The target is a DUF2846 domain-containing protein from Cytophagales, and the sequence used here may represent just one domain of it.

Target sequence: MKNKPIRKLFLIVIIFSLFSCERRKSLYIYISNESYDQKEVPINVFIDDSLYIEDTIHFSIVSNNFDSYVFKIDNGDHEVKVVTDNLIEIKEIDFPKENYLTILYRYKLLGQEGREFYKNLYGKDHGYDTVLNPKQILIGIEENQDHVMY

Its binding site is a patch of β-strands and neighboring loops, rich in aromatic side chains and dotted with charges. The starting design, a 79-residue minibinder, pairs its first strand with a target strand and lays a helix across the adjacent surface.

Starting design: MRDLLRYKEQLDAEPKGDGLGFYLTIVDEDDPDEFNERFYYDFKFNESHPDGEASPEDYARIYRVLRAKANEFIERLLQ

The predicted pose of the binder on its target:
């Protein structure tokens, strides 16, 4: 019995459909140390209480220089916990709908030039805020890979 | 099959003709000689800004395009 070209086409389409169903989305995590006053920050990322990332993130003057990570995880709701120093930030995601995470660490103090300006203006180096950005973790969550990272 | 891929990425822009050349570079931090890829987008000033500047919306659109190219490549590595 000869196979008709239409039957071969249907078989090929079925095979492609099975491969498409087997292609899982990946969870992408992008980490940047944007701290001018802490050049190295230890960061741990947990997903559902399991440790997925344990790394030291170096400061970069370029705002789009990331340490990037990609994982295969199960579909469904997940708890993502980011721990750095004494800071903890927790976000819930609905995977694979939300499959992009951006983790930014910030810390910036008033520099020497700024302190000298206030000292010259007020006659001493006190009575003004010397913390421009407190230590903080900022977590961005995106859908369908539609995010801006600059 | 890889369960984890870790890499560095860098977005740059530079003057190029009558516009800007944007490129996204990705490098495997564990094996930079084995894995180093670069993806390009040419932005023409007449498209969006006759005065020669890219808007924040233009940067967002450009980065999204470059990211999509990079992630398609990354997914092939993870198969």
């Amino acid at each position: 019995m000869k196979n008709k070209p239409i039957r071969k086409l249907f078989l090929i389409v079925i095979i492609f459909s099975l491969f498409s169903c087997e292609r899982r989305k990946s969870l992408y995590i992008y980490i940047s140390n944007e701290s001018y006053d802490q050049k190295e920050v230890p960061i741990n990322v947990f997903i559902d209480d399991s440790l997925y990332i344990e790394d030291t993130i170096h400061f970069s003057i370029v705002s789009n220089n990331f340490d990037s990570y990609v994982f295969k995880i199960d579909n469904g709701d997940h708890e993502v916990k980011v721990v750095t120093d004494n800071l903890i930030e927790i976000k819930e995601i609905d995977f694979p709908k939300e499959n992009y995470l951006t983790i930014l660490y910030r810390y910036k103090l008033l520099g020497q030039e700024g302190r000298e300006f206030y000292k010259n203006l007020y006659g001493k180096d006190h009575g003004y805020d010397t913390v421009l950005n407190p230590k903080q973790i900022l977590i961005g969550i995106e859908e369908n890979q539609d995010h801006v990272m600059y | 099959m890889r369960d984890l891929l870790r890499y560095k990425e860098q977005l740059d822009a530079e003057p190029k003709g009558d516009g800007l050349g944007f490129y996204l570079t990705i490098v495997d931090e564990d094996d930079p000689d084995e894995f180093n890829e670069r993806f390009y987008y040419d932005f023409k000033f007449n498209e969006s800004h006759p005065d020669g500047e890219a808007s924040p919306e233009d940067y967002a659109r450009i980065y999204r395009v470059l990211r999509a190219k990079a992630n398609e490549f990354i997914e092939r590595l993870l198969q």

All structures and binding effects described here are computed, and none has been measured. Each mutant is made from and compared with the baseline, the best design so far. Residues belong to the binder unless marked as the target's.

## Mutant 1: Glu29→Arg

Problem: Glu29 sits in a loop and makes no lasting contact with the target. What does reversing its charge do?

Solution: Predicted binding is greatly reduced, and the binder can no longer be placed reliably on the target. The contacts do not explain this result.

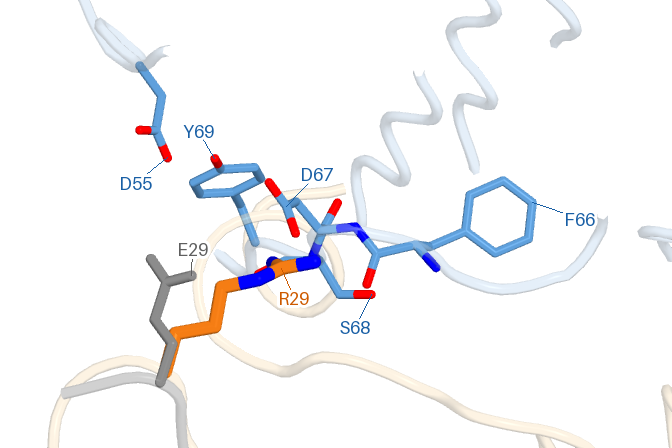
Glu29→Arg is overlaid on the baseline pose near target Asp55, Asp67 and Tyr69, with the old side chain gray, the new one orange and target residues blue. Throughout, dashed lines are the polar contacts of just the one model drawn; the discussion ignores those that don't recur across predictions.

## Mutant 2: Arg64→Pro

Problem: Arg64, in the helix, rests against target Asp146. How does proline fare here?

Solution: The calculation strongly disfavors it and finds no dependable bound arrangement. Proline lacks the backbone NH needed for helical hydrogen bonding, so it probably distorts the helix.

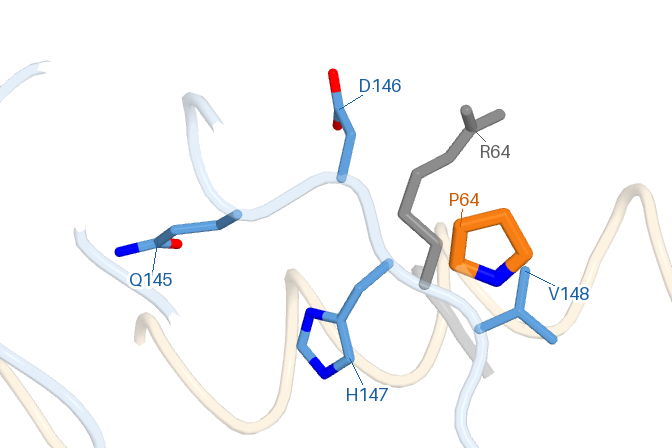
Arg64→Pro is overlaid on the baseline pose beside target Gln145, Asp146, His147 and Val148.

## Mutant 3: Glu9→Trp

Problem: In the first strand, Glu9 touches target Tyr30, hydrogen-bonds to target Ser68 and pairs its backbone with target Phe66. What follows from substituting tryptophan?

Solution: Predicted binding is sharply reduced, leaving the complex uncertain. The broad, rigid indole may not fit where the strands meet.

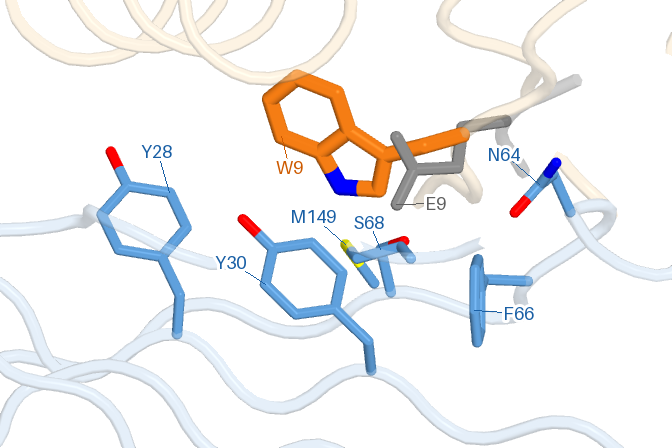
Glu9→Trp is overlaid on the baseline pose among target Tyr30, Phe66 and Ser68.

## Mutant 4: Arg6→Lys + Tyr63→Trp

Problem: Strand residue Arg6 forms a salt bridge with target Asp55 and leans on target Tyr69, while helix residue Tyr63 meets target Met149. What happens when each changes within its chemical class?

Solution: The pair is heavily disfavored, and no credible complex emerges. Lysine's shorter reach or tryptophan's extra bulk could be responsible, but their effects cannot be separated.

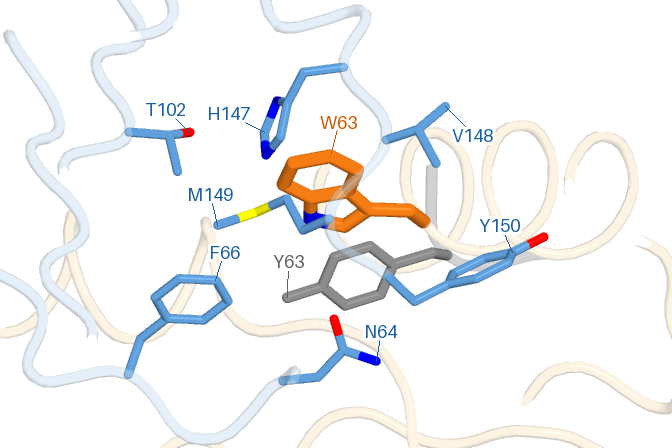
Tyr63→Trp is overlaid on the baseline pose near target Asn64, Phe66 and Met149.

## Mutant 5: Lys8→Asn

Problem: Lys8, in the first strand, lies against target Asp67 and forms a salt bridge with it. What is the effect of a shorter, neutral amide?

Solution: Predicted binding is greatly improved, and this mutant becomes the baseline. Asn8 hydrogen-bonds to target Asn65 and Asp67 and to the backbone of target Phe66, although Tyr63 loses contact with target Met149. An amide both donates and accepts hydrogen bonds, and this short-range network probably secures the paired strands better than a flexible lysine does.

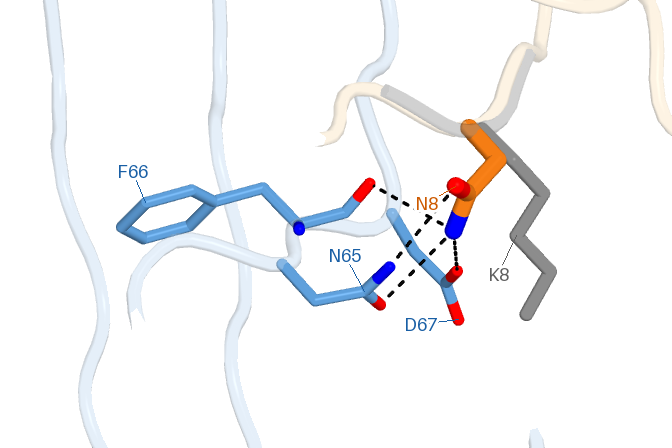
Lys8→Asn is shown with target Asn65, Phe66 and Asp67.

## Mutant 6: Tyr63→Lys + Asn71→Pro

Problem: In the helix, Tyr63 now touches target Asn64 and Phe66. Asn71 rests on target Tyr28 and hydrogen-bonds to target Tyr30 and Tyr100. How do these replacements affect the design?

Solution: They greatly reduce predicted binding, and the binder's position becomes unclear. Proline likely disturbs the helix while removing the amide's hydrogen bonds, though losing the ring at position 63 may also matter.

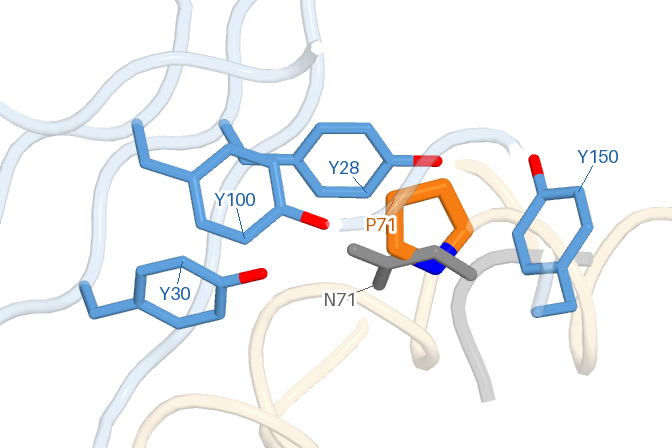
Asn71→Pro is overlaid on the baseline pose beside target Tyr28, Tyr30 and Tyr100.

## Mutant 7: Leu5→Ile

Problem: Strand residue Leu5 pairs its backbone with target Val70. What does moving the side chain's branch point do?

Solution: Predicted binding is essentially unchanged, so the baseline keeps leucine. Ile5 preserves the pairing, while Leu11 loses its packing against target Asn64. A backbone interaction plausibly accommodates either isomer.

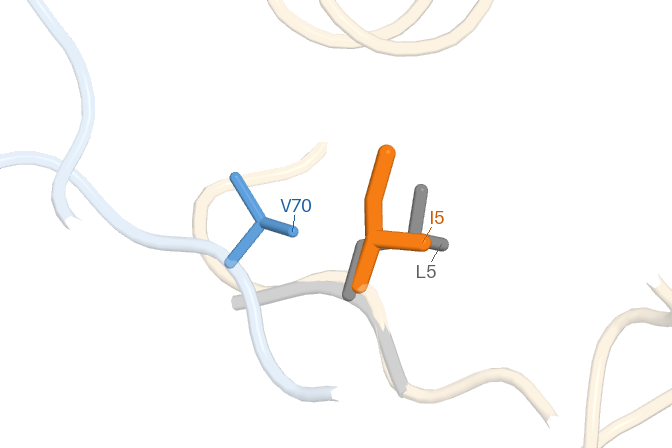
Leu5→Ile is shown beside target Val70.

## Mutant 8: Asn8→Met + Arg67→Leu

Problem: Asn8 hydrogen-bonds to target Asn65, Phe66 and Asp67, and helix residue Arg67 lies on target Tyr30. What happens when both become hydrophobic?

Solution: This mutant is strongly disfavored by the calculation and has no trustworthy placement. Methionine cannot reproduce the amide's network, a likely cost, but the leucine may contribute too.

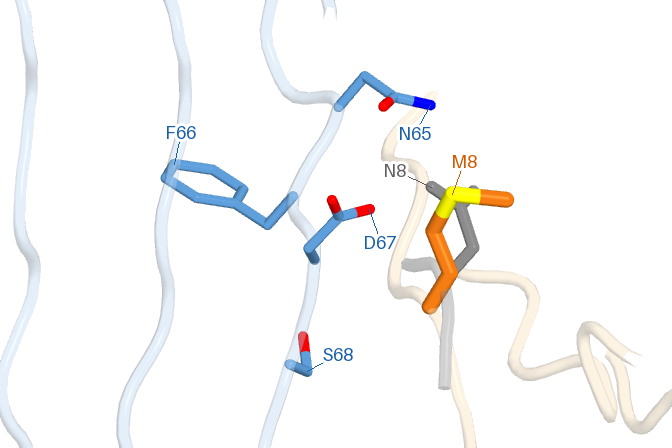
Asn8→Met is overlaid on the baseline pose near target Asn65, Phe66 and Asp67.

## Mutant 9: Ala68→Leu + Glu72→Ile

Problem: Along the helix, Ala68 only grazes target Tyr150, and Glu72 has no consistent target partner. How are two branched, nonpolar side chains received?

Solution: Predicted binding is much reduced, with no well-defined complex. Leucine might crowd a space that suits alanine, but the sparse contacts offer little explanation.

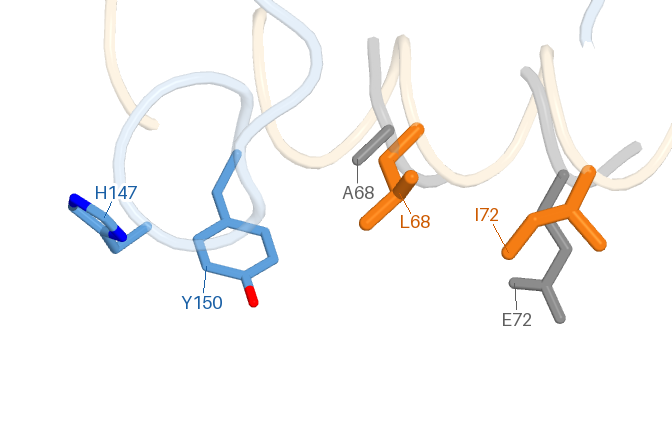
Ala68→Leu + Glu72→Ile is shown with target His147 and Tyr150.

## Mutant 10: Glu9→Leu + Gln10→Phe

Problem: Glu9 touches target Tyr30 and pairs with target Phe66. Its strand neighbor Gln10 lies against target Val62 and Asn65, hydrogen-bonding to the latter and to the backbone of target Ser63. What comes of making both nonpolar?

Solution: The calculation disfavors the pair by a wide margin and cannot settle on a pose. Phenylalanine cannot supply glutamine's side-chain hydrogen bonds, and branched leucine may fit poorly. Either could account for the result.

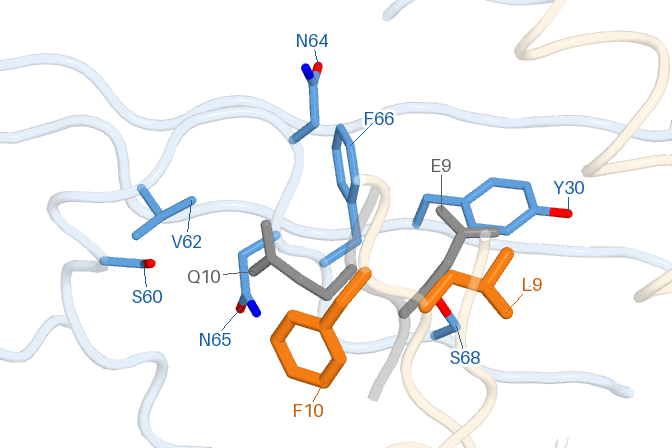
Glu9→Leu + Gln10→Phe is overlaid on the baseline pose near target Tyr30, Val62, Asn65 and Phe66.

## Mutant 11: Leu4→Gly + Arg6→Gln

Problem: Leu4, in the loop before the first strand, rests on target Phe71. Arg6 has its salt bridge to target Asp55 and its contact with target Tyr69. What results from removing one side chain and neutralizing the other?

Solution: Predicted binding is improved, and both mutations enter the baseline. Gly4 only brushes target Val70 and Phe71, while Gln6 hydrogen-bonds to target Asp55 and Tyr69 and still packs against that tyrosine. These bonds may compensate for the salt bridge, or glycine may relax the approach to the strand. Neither mutation is tested alone.

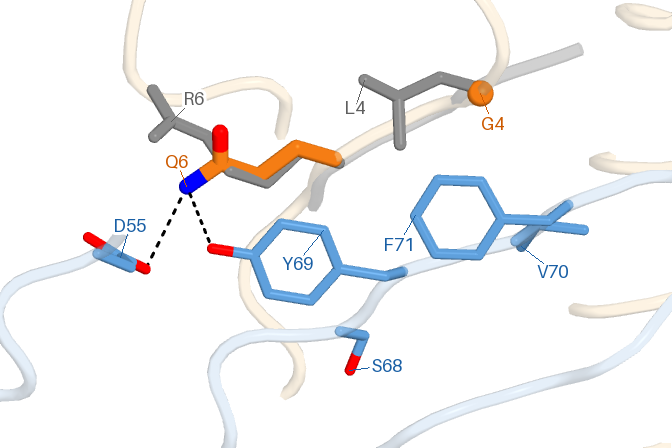
Leu4→Gly + Arg6→Gln is shown with target Asp55, Tyr69, Val70 and Phe71.

## Mutant 12: Glu9→Met + Leu78→Ile

Problem: Glu9 still meets target Tyr30 and the backbone of target Phe66. Near the helix's end, Leu78 contacts target Val70 and Lys72. How does this combination compare?

Solution: It is favored by the calculation and becomes the baseline. Met9 keeps the backbone pairing and packs against both target Tyr30 and Phe66, while Ile78 retains leucine's partners. Elsewhere, Arg67 gains contact with target Tyr100 and a salt bridge to target Glu142, Asn71 adds a backbone hydrogen bond to target Tyr28, and Tyr63 leaves target Asn64. Slender, flexible methionine may suit this aromatic patch better than charged, branched or bulky residues do, although Ile78 may share the credit.

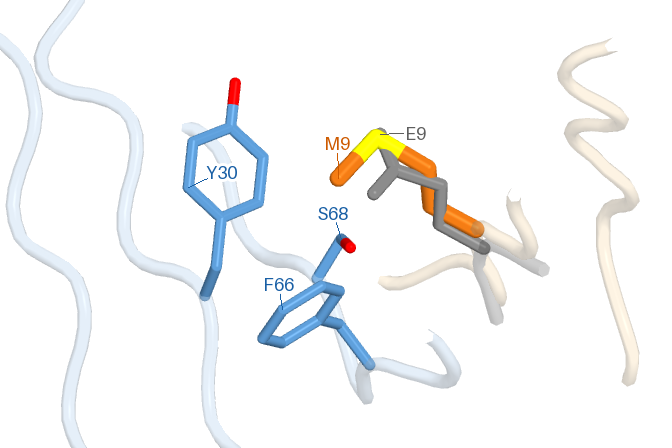
Glu9→Met is shown with target Tyr30, Phe66 and Ser68.

## Mutant 13: Glu75→Trp

Problem: Helix residue Glu75 hydrogen-bonds to target Ser26 and Tyr28 and forms a salt bridge with target Lys72. What does a large aromatic do in its place?

Solution: It greatly reduces predicted binding. Trp75 instead lies against target Arg23 and hydrogen-bonds to the backbone of target Arg24. Tyr7 replaces Leu5 in packing against target Val70, and target Tyr28 loses both its Ile74 contact and its backbone hydrogen bond from Asn71. The new contacts apparently cannot replace a carboxylate matched to hydroxyls and a positive charge.

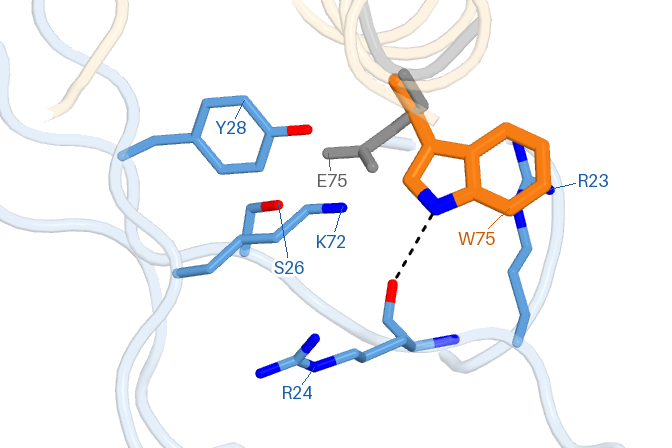
Glu75→Trp is shown with target Arg23, Arg24, Ser26, Tyr28 and Lys72.

## Mutant 14: Val65→Pro + Asn71→Asp

Problem: In the helix, Val65 touches target Val148, and Asn71 engages target Tyr28, Tyr30 and Tyr100. What do proline and aspartate bring?

Solution: The mutant is strongly disfavored. Pro65 has no persistent target contact, whereas Asp71 keeps asparagine's interactions and adds packing against target Tyr100. Helix strain from proline is a plausible cause, though a charge among the tyrosines could also be costly.

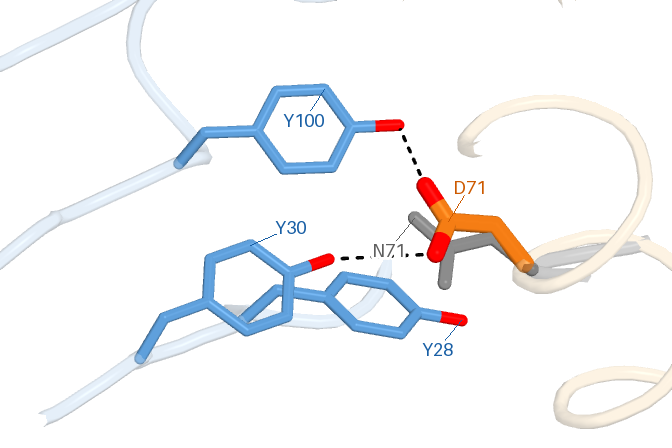
Asn71→Asp is shown among target Tyr28, Tyr30 and Tyr100.

## Mutant 15: Leu5→Glu + Glu75→Asp

Problem: Leu5 pairs with and packs against target Val70, while Glu75 reaches target Ser26, Tyr28 and Lys72. What happens with a new acid in the strand and a shorter one in the helix?

Solution: Predicted binding is severely reduced, and no reliable pose remains. Glutamate is probably a poor neighbor for valine, and aspartate may fall short of Glu75's partners.

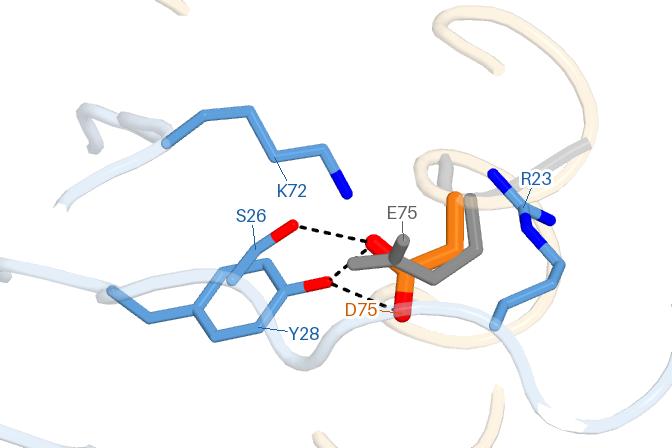
Glu75→Asp is shown with target Arg23, Ser26, Tyr28 and Lys72.

## Mutant 16: Arg61→Asp + Tyr63→Asn

Problem: These helix residues make only glancing contacts, Arg61 with target Met149 and Tyr63 with target Tyr30 and Phe66. How do smaller polar residues compare?

Solution: Predicted binding is reduced. Neither new residue holds a target contact, although Arg2 now meets target Tyr52 and Gln10 hydrogen-bonds to the backbone of target Ser63. The original residues may contribute through their light contacts, or by supporting the helix better than aspartate and asparagine do.

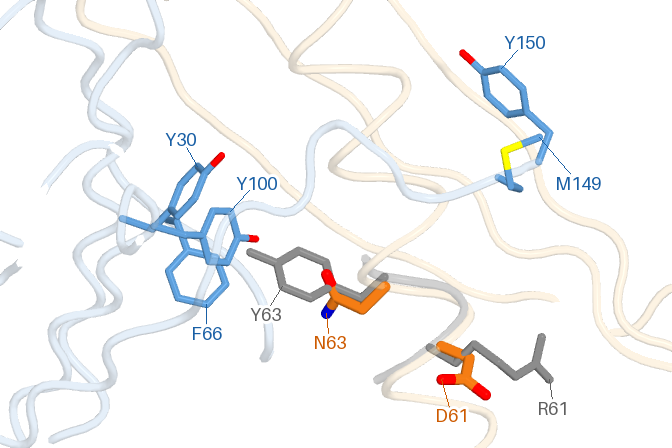
Arg61→Asp + Tyr63→Asn is shown with target Tyr30, Phe66 and Met149.

## Mutant 17: Gln10→Leu + Leu11→Phe

Problem: In the first strand, Gln10 touches target Val62 and hydrogen-bonds to target Asn65. Leu11 packs and pairs backbones with target Asn64. What is the effect of leucine and phenylalanine here?

Solution: The calculation heavily disfavors them, leaving the binding geometry unresolved. Loss of the glutamine amide, shared with mutant 10, is one possible reason, and crowding by Phe11 is another.

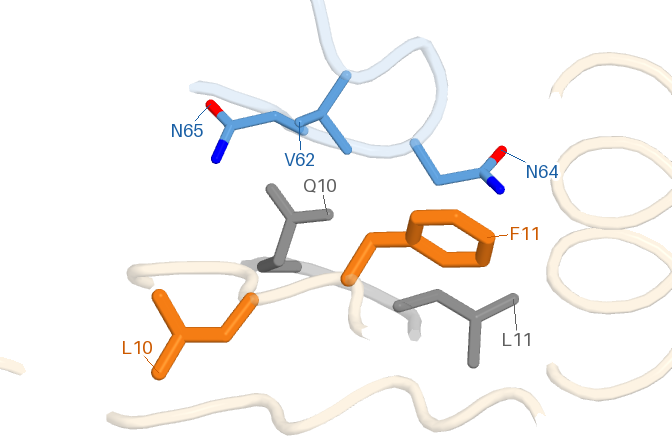
Gln10→Leu + Leu11→Phe is overlaid on the baseline pose beside target Val62, Asn64 and Asn65.

## Mutant 18: Tyr41→Trp + Glu75→Gln

Problem: Tyr41, in the third strand, leans on target Tyr150, and Glu75 retains its network with target Ser26, Tyr28 and Lys72. What follows from enlarging the ring and neutralizing the acid?

Solution: Predicted binding is greatly reduced. Trp41 makes no sustained target contact, and Gln75 merely skims target Tyr28, which also loses its Ile74 contact and its backbone hydrogen bond from Asn71. Arg2 gains contact with target Tyr52. Together with the tryptophan and aspartate mutants, this suggests that position 75 needs both charge and reach, though Trp41 may add to the loss.

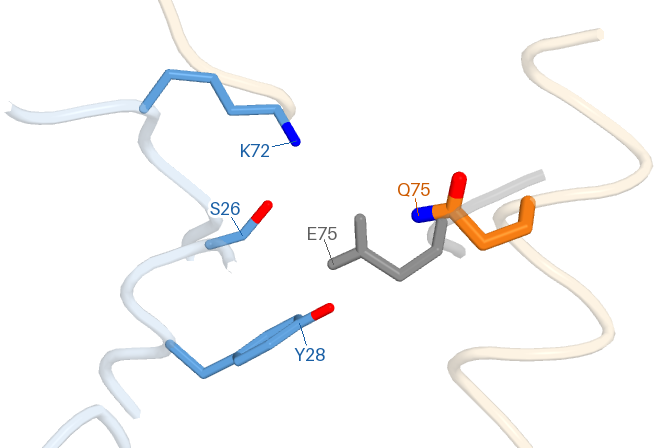
Glu75→Gln is shown with target Ser26, Tyr28 and Lys72.

## The resulting design

The best design overall is mutant 12, which carries Leu4→Gly + Arg6→Gln + Lys8→Asn + Glu9→Met + Leu78→Ile. Its predicted binding is greatly improved over the start, and its interface is modelled with confidence.

Final design: MRDGLQYNMQLDAEPKGDGLGFYLTIVDEDDPDEFNERFYYDFKFNESHPDGEASPEDYARIYRVLRAKANEFIERLIQ

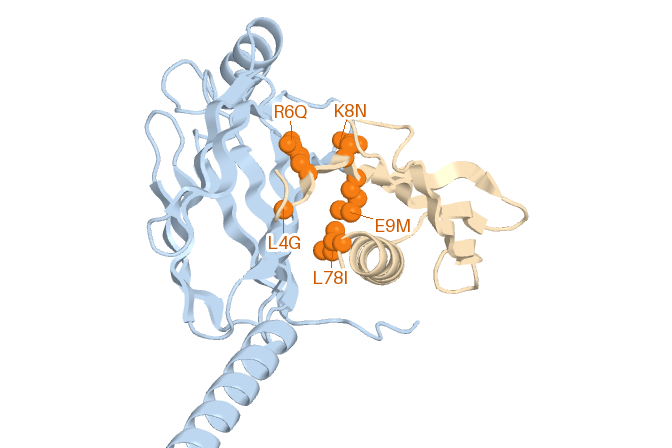
The whole final complex shows the target in pale blue and the binder in pale orange, with side chains that differ from the start as orange spheres.

## What this target wants

The predictions favor a binder strand whose backbone pairs, through positions 5, 7, 9 and 11, with target Val70, Ser68, Phe66 and Asn64. Between these, neutral amides at 6, 8 and 10 hydrogen-bond to the target, with Asn8 the only improvement traced to a single mutation. Position 5 accepts leucine or isoleucine, and flexible, nonpolar methionine appears to suit position 9, against target Tyr30 and Phe66.

On the helix, the favored arrangement has Arg67 reaching target Glu142, Asn71 hydrogen-bonding among the target's tyrosines, and aliphatic residues at 74 and 78 covering target Val70. Position 75 appears to need a full-length glutamate for target Ser26, Tyr28 and Lys72.

The calculations argue against proline in the helix, tryptophan at 9 or 75 and, on the evidence of paired mutations, hydrophobic replacements for the amides at 8 and 10. They also warn against assuming that a residue with little target contact, such as Glu29, is free to change.